# Mutations in a minibinder against a DUF2726 protein

The starting design was a 74-residue minibinder with three helices, modelled against a DUF2726 domain-containing protein from Posidoniimonas corsicana.

Target sequence (possibly a single domain): MPKRSPLLDSDSRSPYSPQPRLISAGELRFYHTVLEPGFGNRFYIGVQVPMTAVLRVDEDQWDRAAGRKIRQKRFDFVLAYPKTFRIAAVIELDDLTHRSPSRRRRDRFVEEALLQAGVLLVRIPVYRKYDAKRIRAMIQRRLREHRTRKNTA

Starting design: MTREERIEREVDQIFLLLMLIRVEREIRAAGGSEEALEALREYAAENGVPLPNASDAELEELEAQLRELDRQLQ

Predicted structure:
């Protein structure tokens, strides 16, 4: 008996429905209060960006634990230069309320991988309230300093 | 590490420590989940700005000193 498509079956419903939104409520608030006002006119702001769009892993590592971790990781935000789409920074919101041991190991792995690749990572602890203006200033300083070090090397 | 790079790291660490002290005080004001406080302390240590084992009065004093230092570095 041939396998029928759910969308072509007279009795079936689609197995697909839309996600209600692209990012979490907390990420949406951070986007609108911190990132878009401070950086939206100078950078492309990517959301939920796969780590494989930011880092390459050697081909002999792709099917091992390192490659599997990278394939499943998405970054909350990425700032990219709009003309070239080179990565200017990765920005991660750290939720302080729950951090499992496996989450902590992944965070350390990701942080080390980005450092080794020369990609700027900015981690922002989040809880409830934060000073959006001060966070924008800190991100701007980190971007400036990172660009300066690369230009003088 | 150059002198400028060291100063920049210290500025970022001061800001991070201020944020985490504020988070600790907010957790305590909300009733102080021991799990949330433990997670916060682990996070701070992982990021190179360990939170002191301090009373709320001592944290308030440290926060005031760090705010003044942060203001001077701006």
């Amino acid at each position: 008996m041939p396998k029928r498509s759910p969308l072509l079956d007279s009795d079936s419903r689609s197995p697909y429905s839309p996600q209600p939104r692209l990012i979490s409520a907390g990420e949406l608030r951070f986007y609108h209060t911190v990132l878009e006002p401070g950086f939206g006119n100078r950078f492309y702001i990517g959301v939920q960006v796969p780590m494989t769009a930011v880092l390459r892993v050697d081909e002999d590592q792709w099917d091992r634990a390192a490659g599997r971790k990278i394939r499943q990781k998405r970054f909350d935000f990425v700032l990219a230069y709009p003309k070239t789409f080179r990565i200017a920074a990765v920005i991660e919101l750290d939720d302080l309320t729950h951090r499992s041991p496996s989450r902590r190991r992944r965070d350390r792995f990701v942080e080390e991988a980005l450092l080794q690749a020369g990609v700027l990572l900015v981690r922002i602890p989040v809880y409830r309230k934060y000073d959006a203006k001060r966070i924008r200033a800190m991100i701007q300083r980190r971007l400036r300093e990172h660009r300066t070090r690369k230009n003088t090397a | 590490m150059t002198r400028e790079e060291r100063i920049e790291r210290e500025v970022d660490q001061i800001f991070l420590l201020l944020m985490l002290i504020r988070v600790e005080r907010e957790i305590r004001a909300a009733g102080g989940s021991e799990e949330a406080l433990e997670a916060l302390r682990e996070y701070a240590a992982e990021n190179g700005v360990p939170l002191p084992n301090a009373s709320d009065a001592e944290l308030e004093e440290l926060e005031a000193q760090l705010r003044e230092l942060d203001r001077q570095l701006q």

Below, residues numbered up to 74 are the binder's, and higher numbers are the target's. Helix 1 laid Phe15, Leu16, Met19, Leu20, Val23 and Ile27 across a patch formed by the target's Leu96, Pro125, Tyr127 and Ile135. On helix 2, Tyr43 hydrogen-bonded to the target's Asp94. Around these, the binder's Asp12, Glu42, Glu46 and Asp70 formed salt bridges with Arg141, Arg104, Arg99 and Arg134, respectively.

All structures and effects came from comparing computationally predicted interfaces, and none was measured. Each variant was made from, and compared with, the best design so far.

## Asp12Asn

Asp12, on helix 1, paired with the target's Arg141 but lay near the like-charged Glu145. The neutral asparagine was predicted to be harmless, though no improvement, and was not kept. Asn12 packed against Met138, and relief from repulsion may have offset the lost salt bridge.

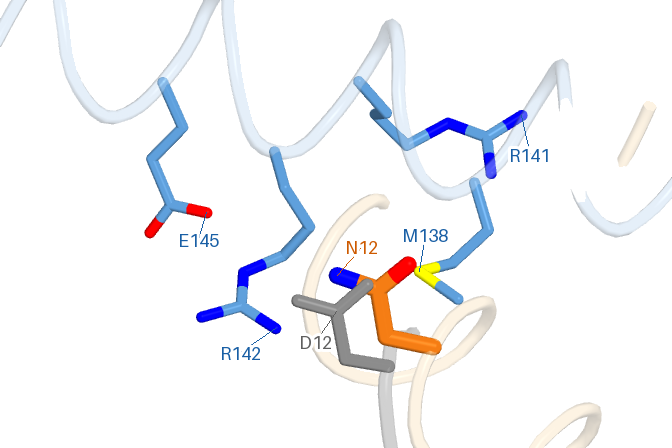
Asp12Asn near Met138, Arg141 and Glu145, with the old side chain gray, the new one orange and target residues blue. Throughout, dashed lines are the polar contacts of just the one model drawn; the text follows the consensus of the predictions, so the two can differ.

## Leu40Phe

Leu40, on helix 2, only grazed the target's Leu96. With phenylalanine there, the variant came out behind in the prediction. The larger ring did pack against Leu96, so the contacts did not explain the decline.

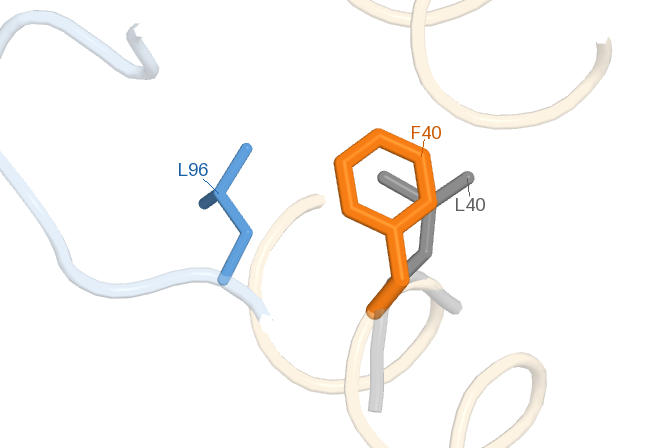
Leu40Phe beside the target's Leu96.

## Leu16Phe and Glu26Ile

On helix 1, Leu16 rested on the target's Pro125, and Glu26 on Tyr127. This variant was expected to be a much weaker binder and had no reliable placement on the target. Crowding near Pro125 or the loss of a polar side chain could have been responsible.

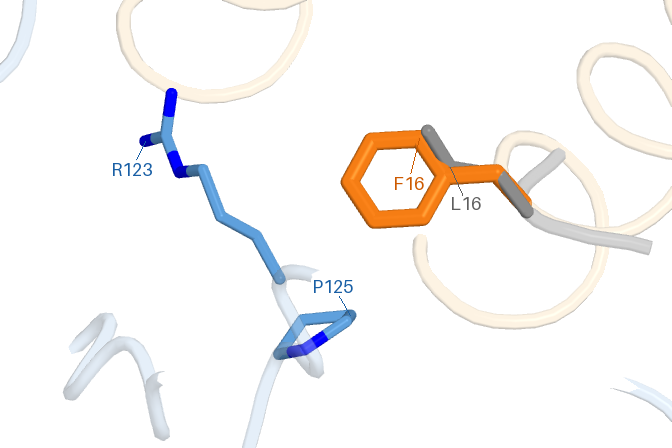
Leu16Phe, overlaid on the earlier pose, with the target's Arg123 and Pro125.

## Val11Pro and Glu42Gly

Val11 brushed the target's Arg141, while Glu42 formed a salt bridge with Arg104. Together the mutations were predicted to be very harmful, leaving the binding mode uncertain. Proline and glycine both tend to destabilize helices, and glycine also removed a charged partner, so either could have contributed.

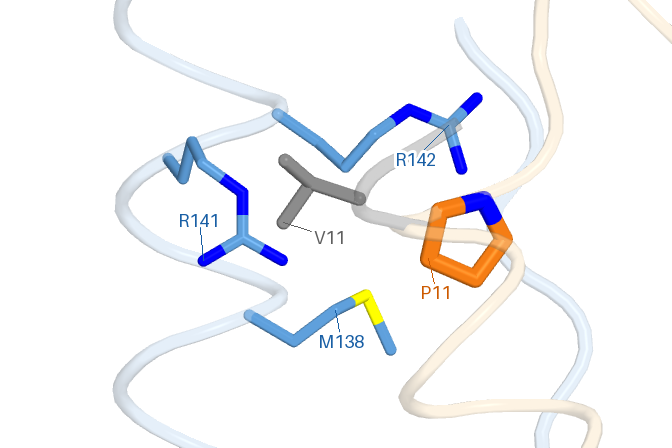
Val11Pro, overlaid on the earlier pose, near the target's Met138, Arg141 and Arg142.

## Ala39Ser and Asp70Glu

Ala39, on helix 2, made slight contact with the target's Leu96, and Asp70, on helix 3, paired with Arg134. The variant came out ahead in the prediction and became the best design so far, carrying both mutations forward.

Ser39 hydrogen-bonded to the backbone of Leu96, and the longer Glu70 preserved the Arg134 salt bridge. Elsewhere, Asn47 gained a hydrogen bond to Arg123. A small hydroxyl plausibly suited the backbone of the target's loop, but neither mutation was tested alone.

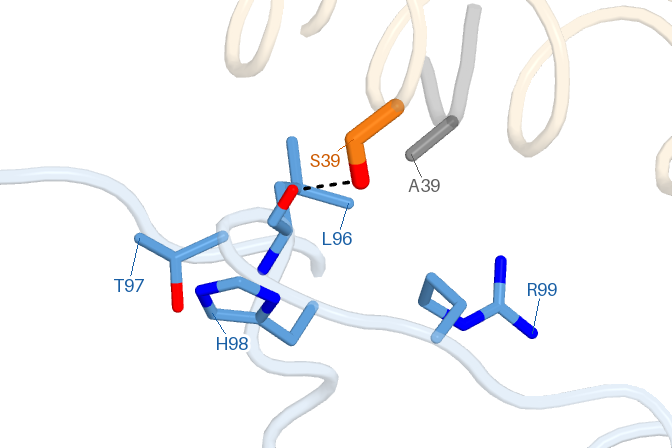
Ala39Ser beside the target's Leu96, Thr97, His98 and Arg99.

## Asn47Tyr

Asn47, on helix 2, now hydrogen-bonded to the target's Arg123. Tyrosine in its place was expected to give a weaker binder. The bond survived, but Met19 lost its packing on Ile135, and Val23 on Leu96, suggesting that the bulky ring disturbed the fit of helix 1.

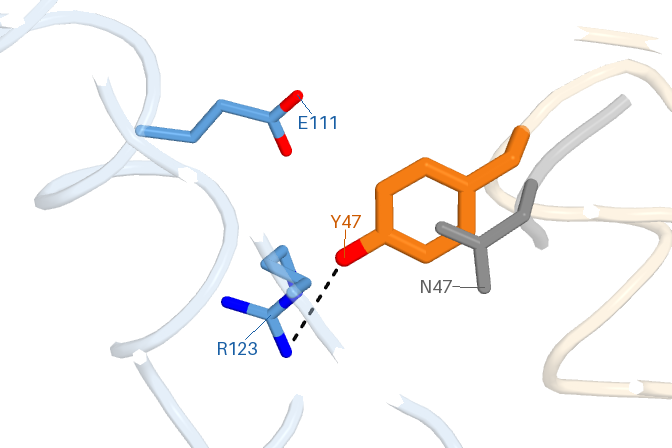
Asn47Tyr with the target's Glu111 and Arg123.

## Tyr43Leu

Besides bonding to the target's Asp94, Tyr43 packed against that residue, Leu96, Arg99 and Pro125. Leucine was predicted to be very harmful, and no dependable pose emerged. Tyrosine's combination of a broad ring and a hydroxyl probably suited this partly nonpolar, partly charged site.

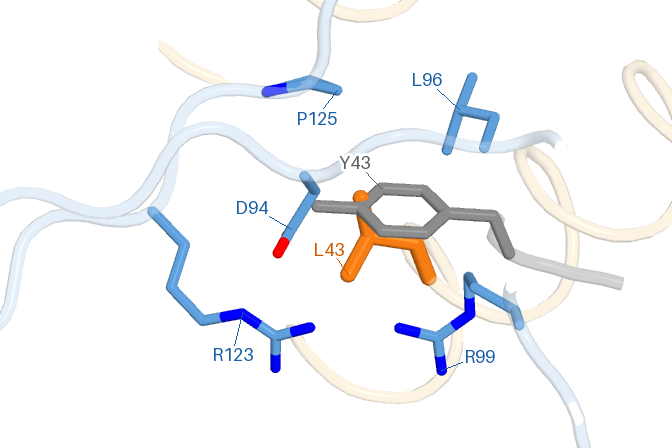
Tyr43Leu among the target's Asp94, Leu96, Arg99 and Pro125.

## Asp12Asn and Glu35Asp

Asp12 paired with the target's Arg141 and Arg142, and Glu35, on helix 2, hydrogen-bonded to His98. The variant fell far behind in the prediction. The binder shifted, Asn12 merely packed on the arginines, and Asp35 had no lasting contact. Asp12Asn had been harmless in the starting design, which cast suspicion on Glu35Asp, although the background differed.

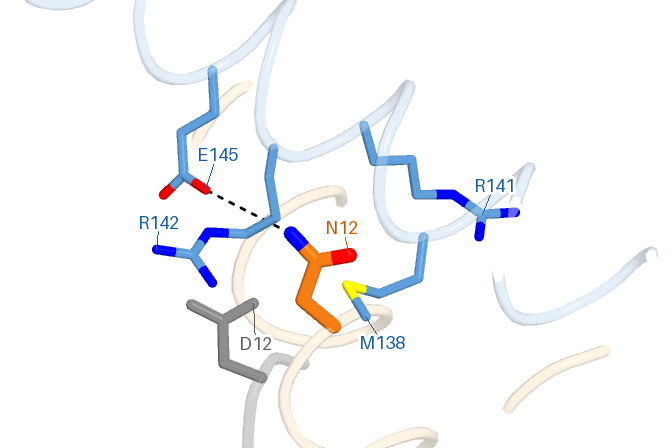
Asp12Asn near the target's Arg141, Arg142 and Glu145.

## Tyr43Leu and Asn47Tyr

These mutations replaced the helix 2 residues that hydrogen-bonded to the target's Asp94 and Arg123. A much weaker binder was expected. Leu43 still packed on Asp94, Leu96 and Pro125, while Tyr47 bonded to Asp94 and the backbone of Arg123. Supplying the Asp94 bond from one helical turn away apparently could not replace Tyr43.

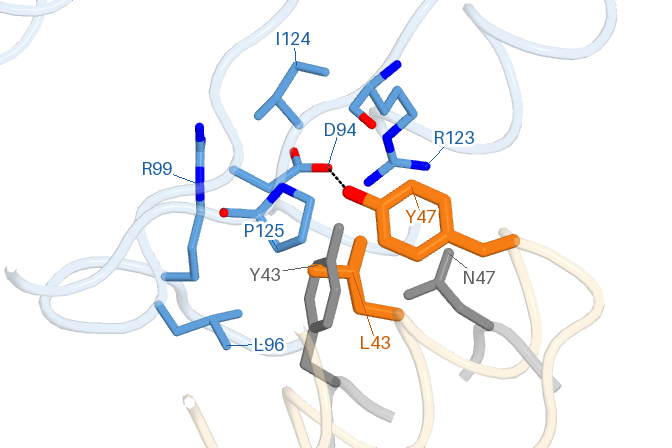
Tyr43Leu and Asn47Tyr with the target's Asp94, Leu96, Arg123 and Pro125.

## Met19Lys and Leu40Phe

Met19 lay against the target's Pro125 and Ile135, and Leu40 lightly touched Leu96. The pair was predicted to be severely harmful, and the binder could not be placed with confidence. A charge on this nonpolar patch was probably costly, though Leu40Phe had also been unfavorable alone.

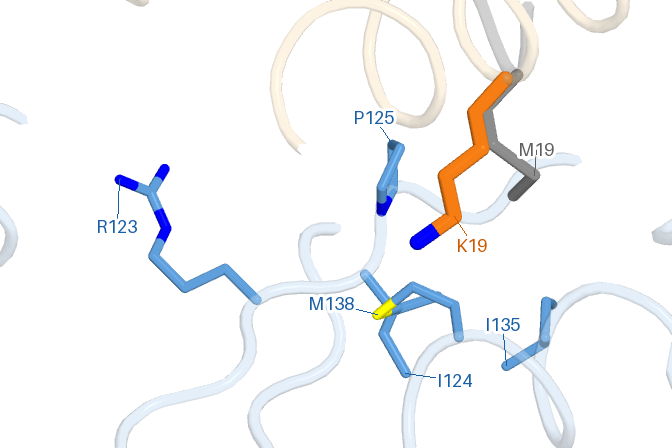
Met19Lys, overlaid on the earlier pose, near the target's Pro125, Ile135 and Met138.

## Arg22Asp

Arg22, on helix 1, had no consistent contact with the target. Reversing its charge came out about level in the prediction and was not kept. Asp22 packed on Tyr127 and Glu26 bonded to the Arg128 backbone, while Ile27 left Tyr127 and Val23 traded Leu96 for Pro125. These gains and losses may have cancelled.

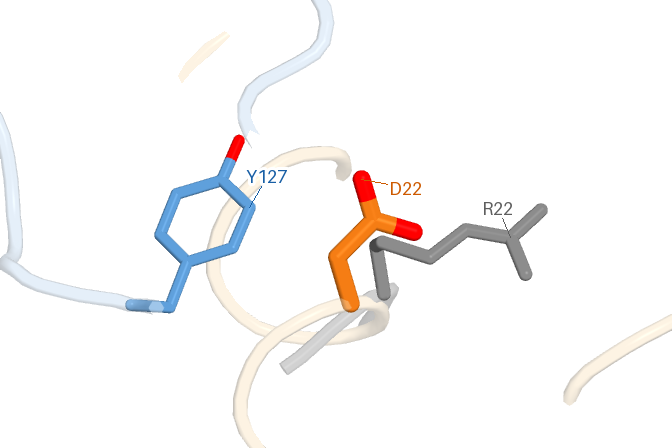
Arg22Asp beside the target's Tyr127.

## Glu35Gln and Tyr43Arg

Glu35 bonded to the target's His98, and Tyr43 occupied its site by Asp94 and Leu96. The prediction put this variant far behind. Gln35 lost the His98 bond. Arg43 formed salt bridges with Asp94 and Glu111 but approached the like-charged Arg99 and Arg123 and no longer packed on Pro125. Those costs may have outweighed the new bridges, though Glu35Gln could share the blame.

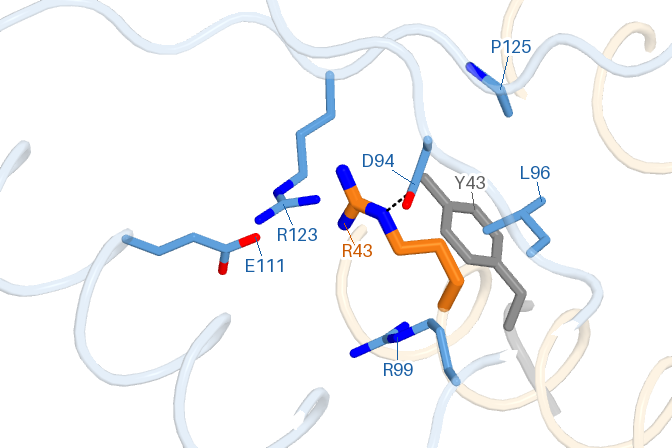
Tyr43Arg among the target's Asp94, Arg99, Glu111 and Arg123.

## Ile27Glu and Tyr43Leu

Ile27 packed on the target's Tyr127, and Tyr43 bonded to Asp94. The variant was expected to be a far weaker binder, with no trustworthy pose. Tyr43Leu alone had done the same, so the effect of Glu27 remained unknown.

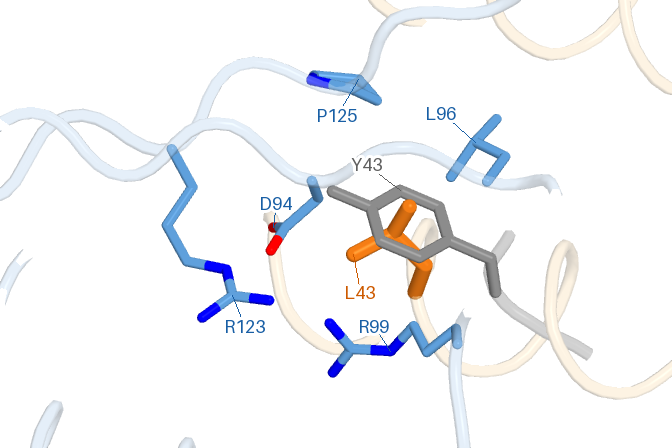
Tyr43Leu near the target's Asp94, Leu96 and Pro125.

## Glu24Lys

Glu24, on helix 1, made no steady contact with the target. Lysine was predicted to be helpful, and this variant became the best design so far.

Lys24 did not engage the target either. Further along the helix, Glu8 left the like-charged Glu145, exchanged a salt bridge with Arg149 for one with Arg144, and packed on Arg141, while Asp12 packed on Met138. The benefit was presumably indirect, perhaps through a small adjustment of helix 1.

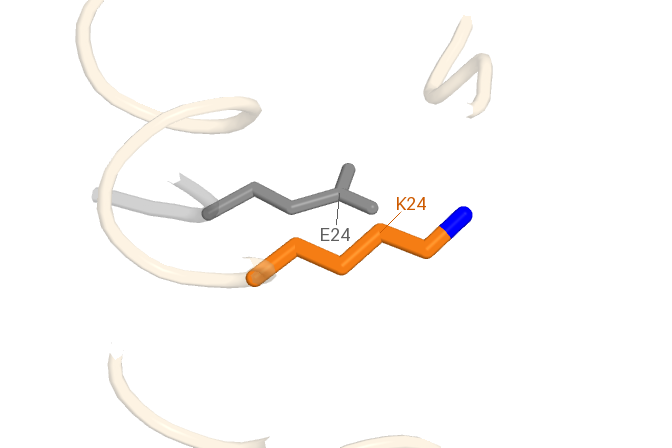
Glu24Lys, with no target residue close enough to be drawn.

## Tyr43Leu

In the design carrying Lys24, Tyr43 still bonded to the target's Asp94 and packed on Leu96 and Pro125. Leucine came out far behind in the prediction, again without a credible pose. The need for tyrosine appeared to persist in this background.

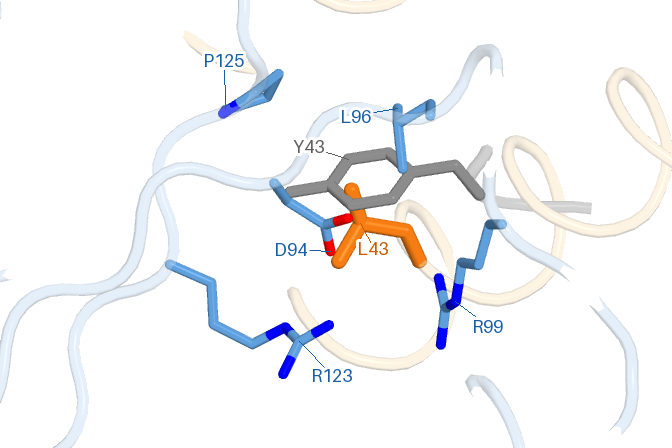
Tyr43Leu with the target's Asp94, Leu96, Arg99 and Pro125.

## Glu35Asp

In the best design so far, Glu35 had no persistent target contact. Shortening it was predicted to be very harmful. Asp35 had none either, but Glu8 and Asp12 moved near the target's Glu145, and Glu63 lost a salt bridge with Arg134. Local contacts offered no explanation, although aspartate's lower helix propensity might have mattered.

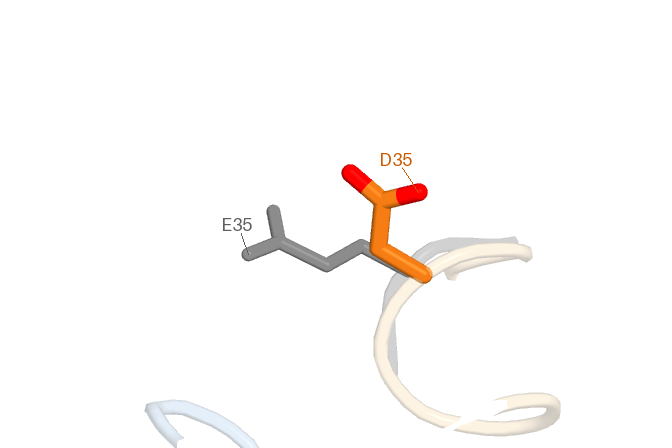
Glu35Asp, with no target residue near enough to be shown.

## Leu40Val and Leu66Glu

Leu40 now packed on the target's Leu96, and Leu66, on helix 3, on Arg134. This combination was expected to make a much weaker binder. Val40 kept its contact and Glu66 gained a salt bridge with Arg134, but Glu8 lost Arg144 and approached Glu145. Valine's poorer fit in helices, or another acid beside Glu63 and Glu70, may have been the cause.

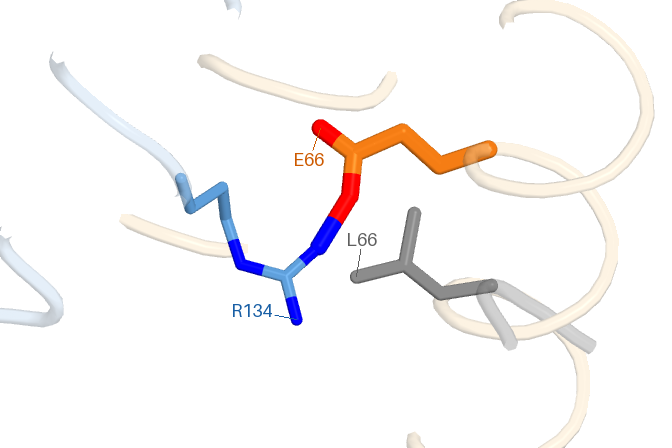
Leu66Glu beside the target's Arg134.

## Asn47Tyr

With Lys24 present, Asn47 no longer held a steady target contact. The tyrosine variant trailed far behind in the prediction. Tyr47 bonded to and packed on Arg123, but the binder shifted, separating Glu26 from Tyr127 and Asp12 from Met138. As before, the ring seemed to engage Arg123 at the expense of helix 1.

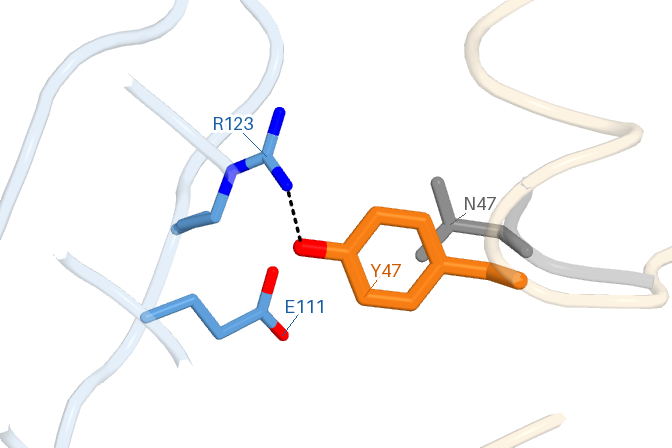
Asn47Tyr near the target's Glu111 and Arg123.

## Glu35Asp and Glu46Ala

Glu35 lacked a regular target partner, whereas Glu46, also on helix 2, paired with Arg99. The mutations were predicted to be strongly harmful. Asp35 gained a salt bridge with Arg104, but the Arg99 bridge disappeared, as did that between Glu63 and Arg134. Because Glu35Asp was very unfavorable alone, the cost of Glu46Ala could not be separated.

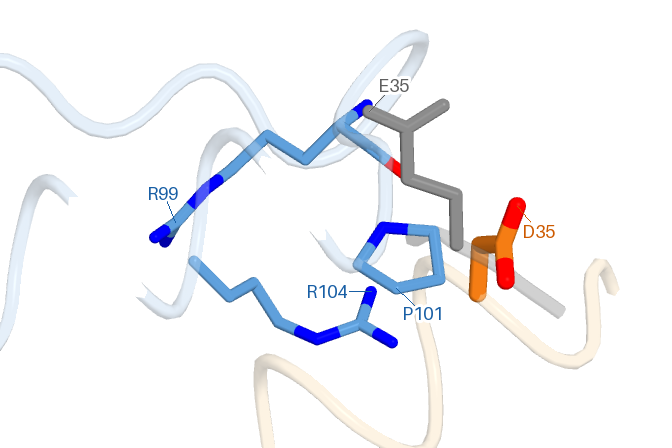
Glu35Asp, with the old binder overlaid on the new pose, near the target's Arg99, Pro101 and Arg104.

## The best design and what the target wants

The best design overall carried Glu24Lys, Ala39Ser and Asp70Glu. It came out far ahead of the starting design in the prediction, with a confidently modelled interface.

Final design: MTREERIEREVDQIFLLLMLIRVKREIRAAGGSEEALESLREYAAENGVPLPNASDAELEELEAQLRELERQLQ

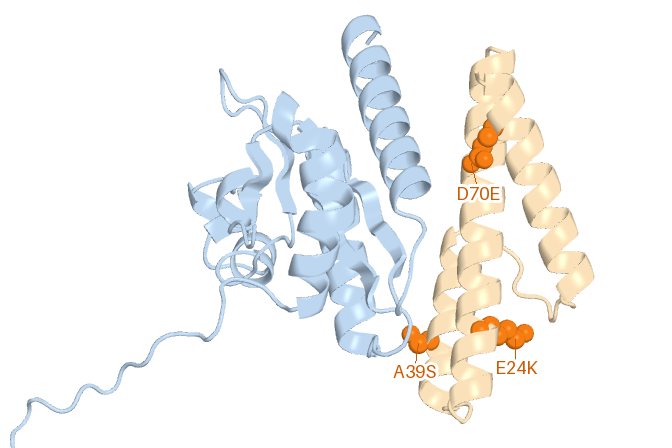
The final complex, with the target pale blue, the binder pale orange and the mutated side chains as orange spheres.

The predictions favored tyrosine at binder position 43, with its ring on the target's Leu96 and Pro125 and its hydroxyl available to Asp94. Every variant that replaced it fell far behind. Nonpolar side chains carried the adjoining surface: Phe15 on Ile135, Met19 and Leu20 on Pro125, Val23 on Tyr127, and Leu40 on Leu96. A small hydroxyl at position 39 reached the Leu96 backbone.

Around this core, the favored design met the target's arginines with acids: Glu8 at Arg144, Asp12 at Arg141, Glu42 at Arg104, Glu46 at Arg99, and Glu63 and Glu70 at Arg134. The target's Glu145 was paired with the binder's Arg9, away from the acids of helix 1. Position 12 tolerated asparagine in the starting design, and position 22 tolerated aspartate. Lysine at 24 and glutamate at 35 were preferred despite lacking steady target contacts.

The predictions argued against phenylalanine at 40, tyrosine at 47 and aspartate at 35. With less certainty, since these came in pairs of mutations, they also discouraged a charge at 19 and proline or glycine within the helices. An added contact was often no advantage when the rest of the interface loosened.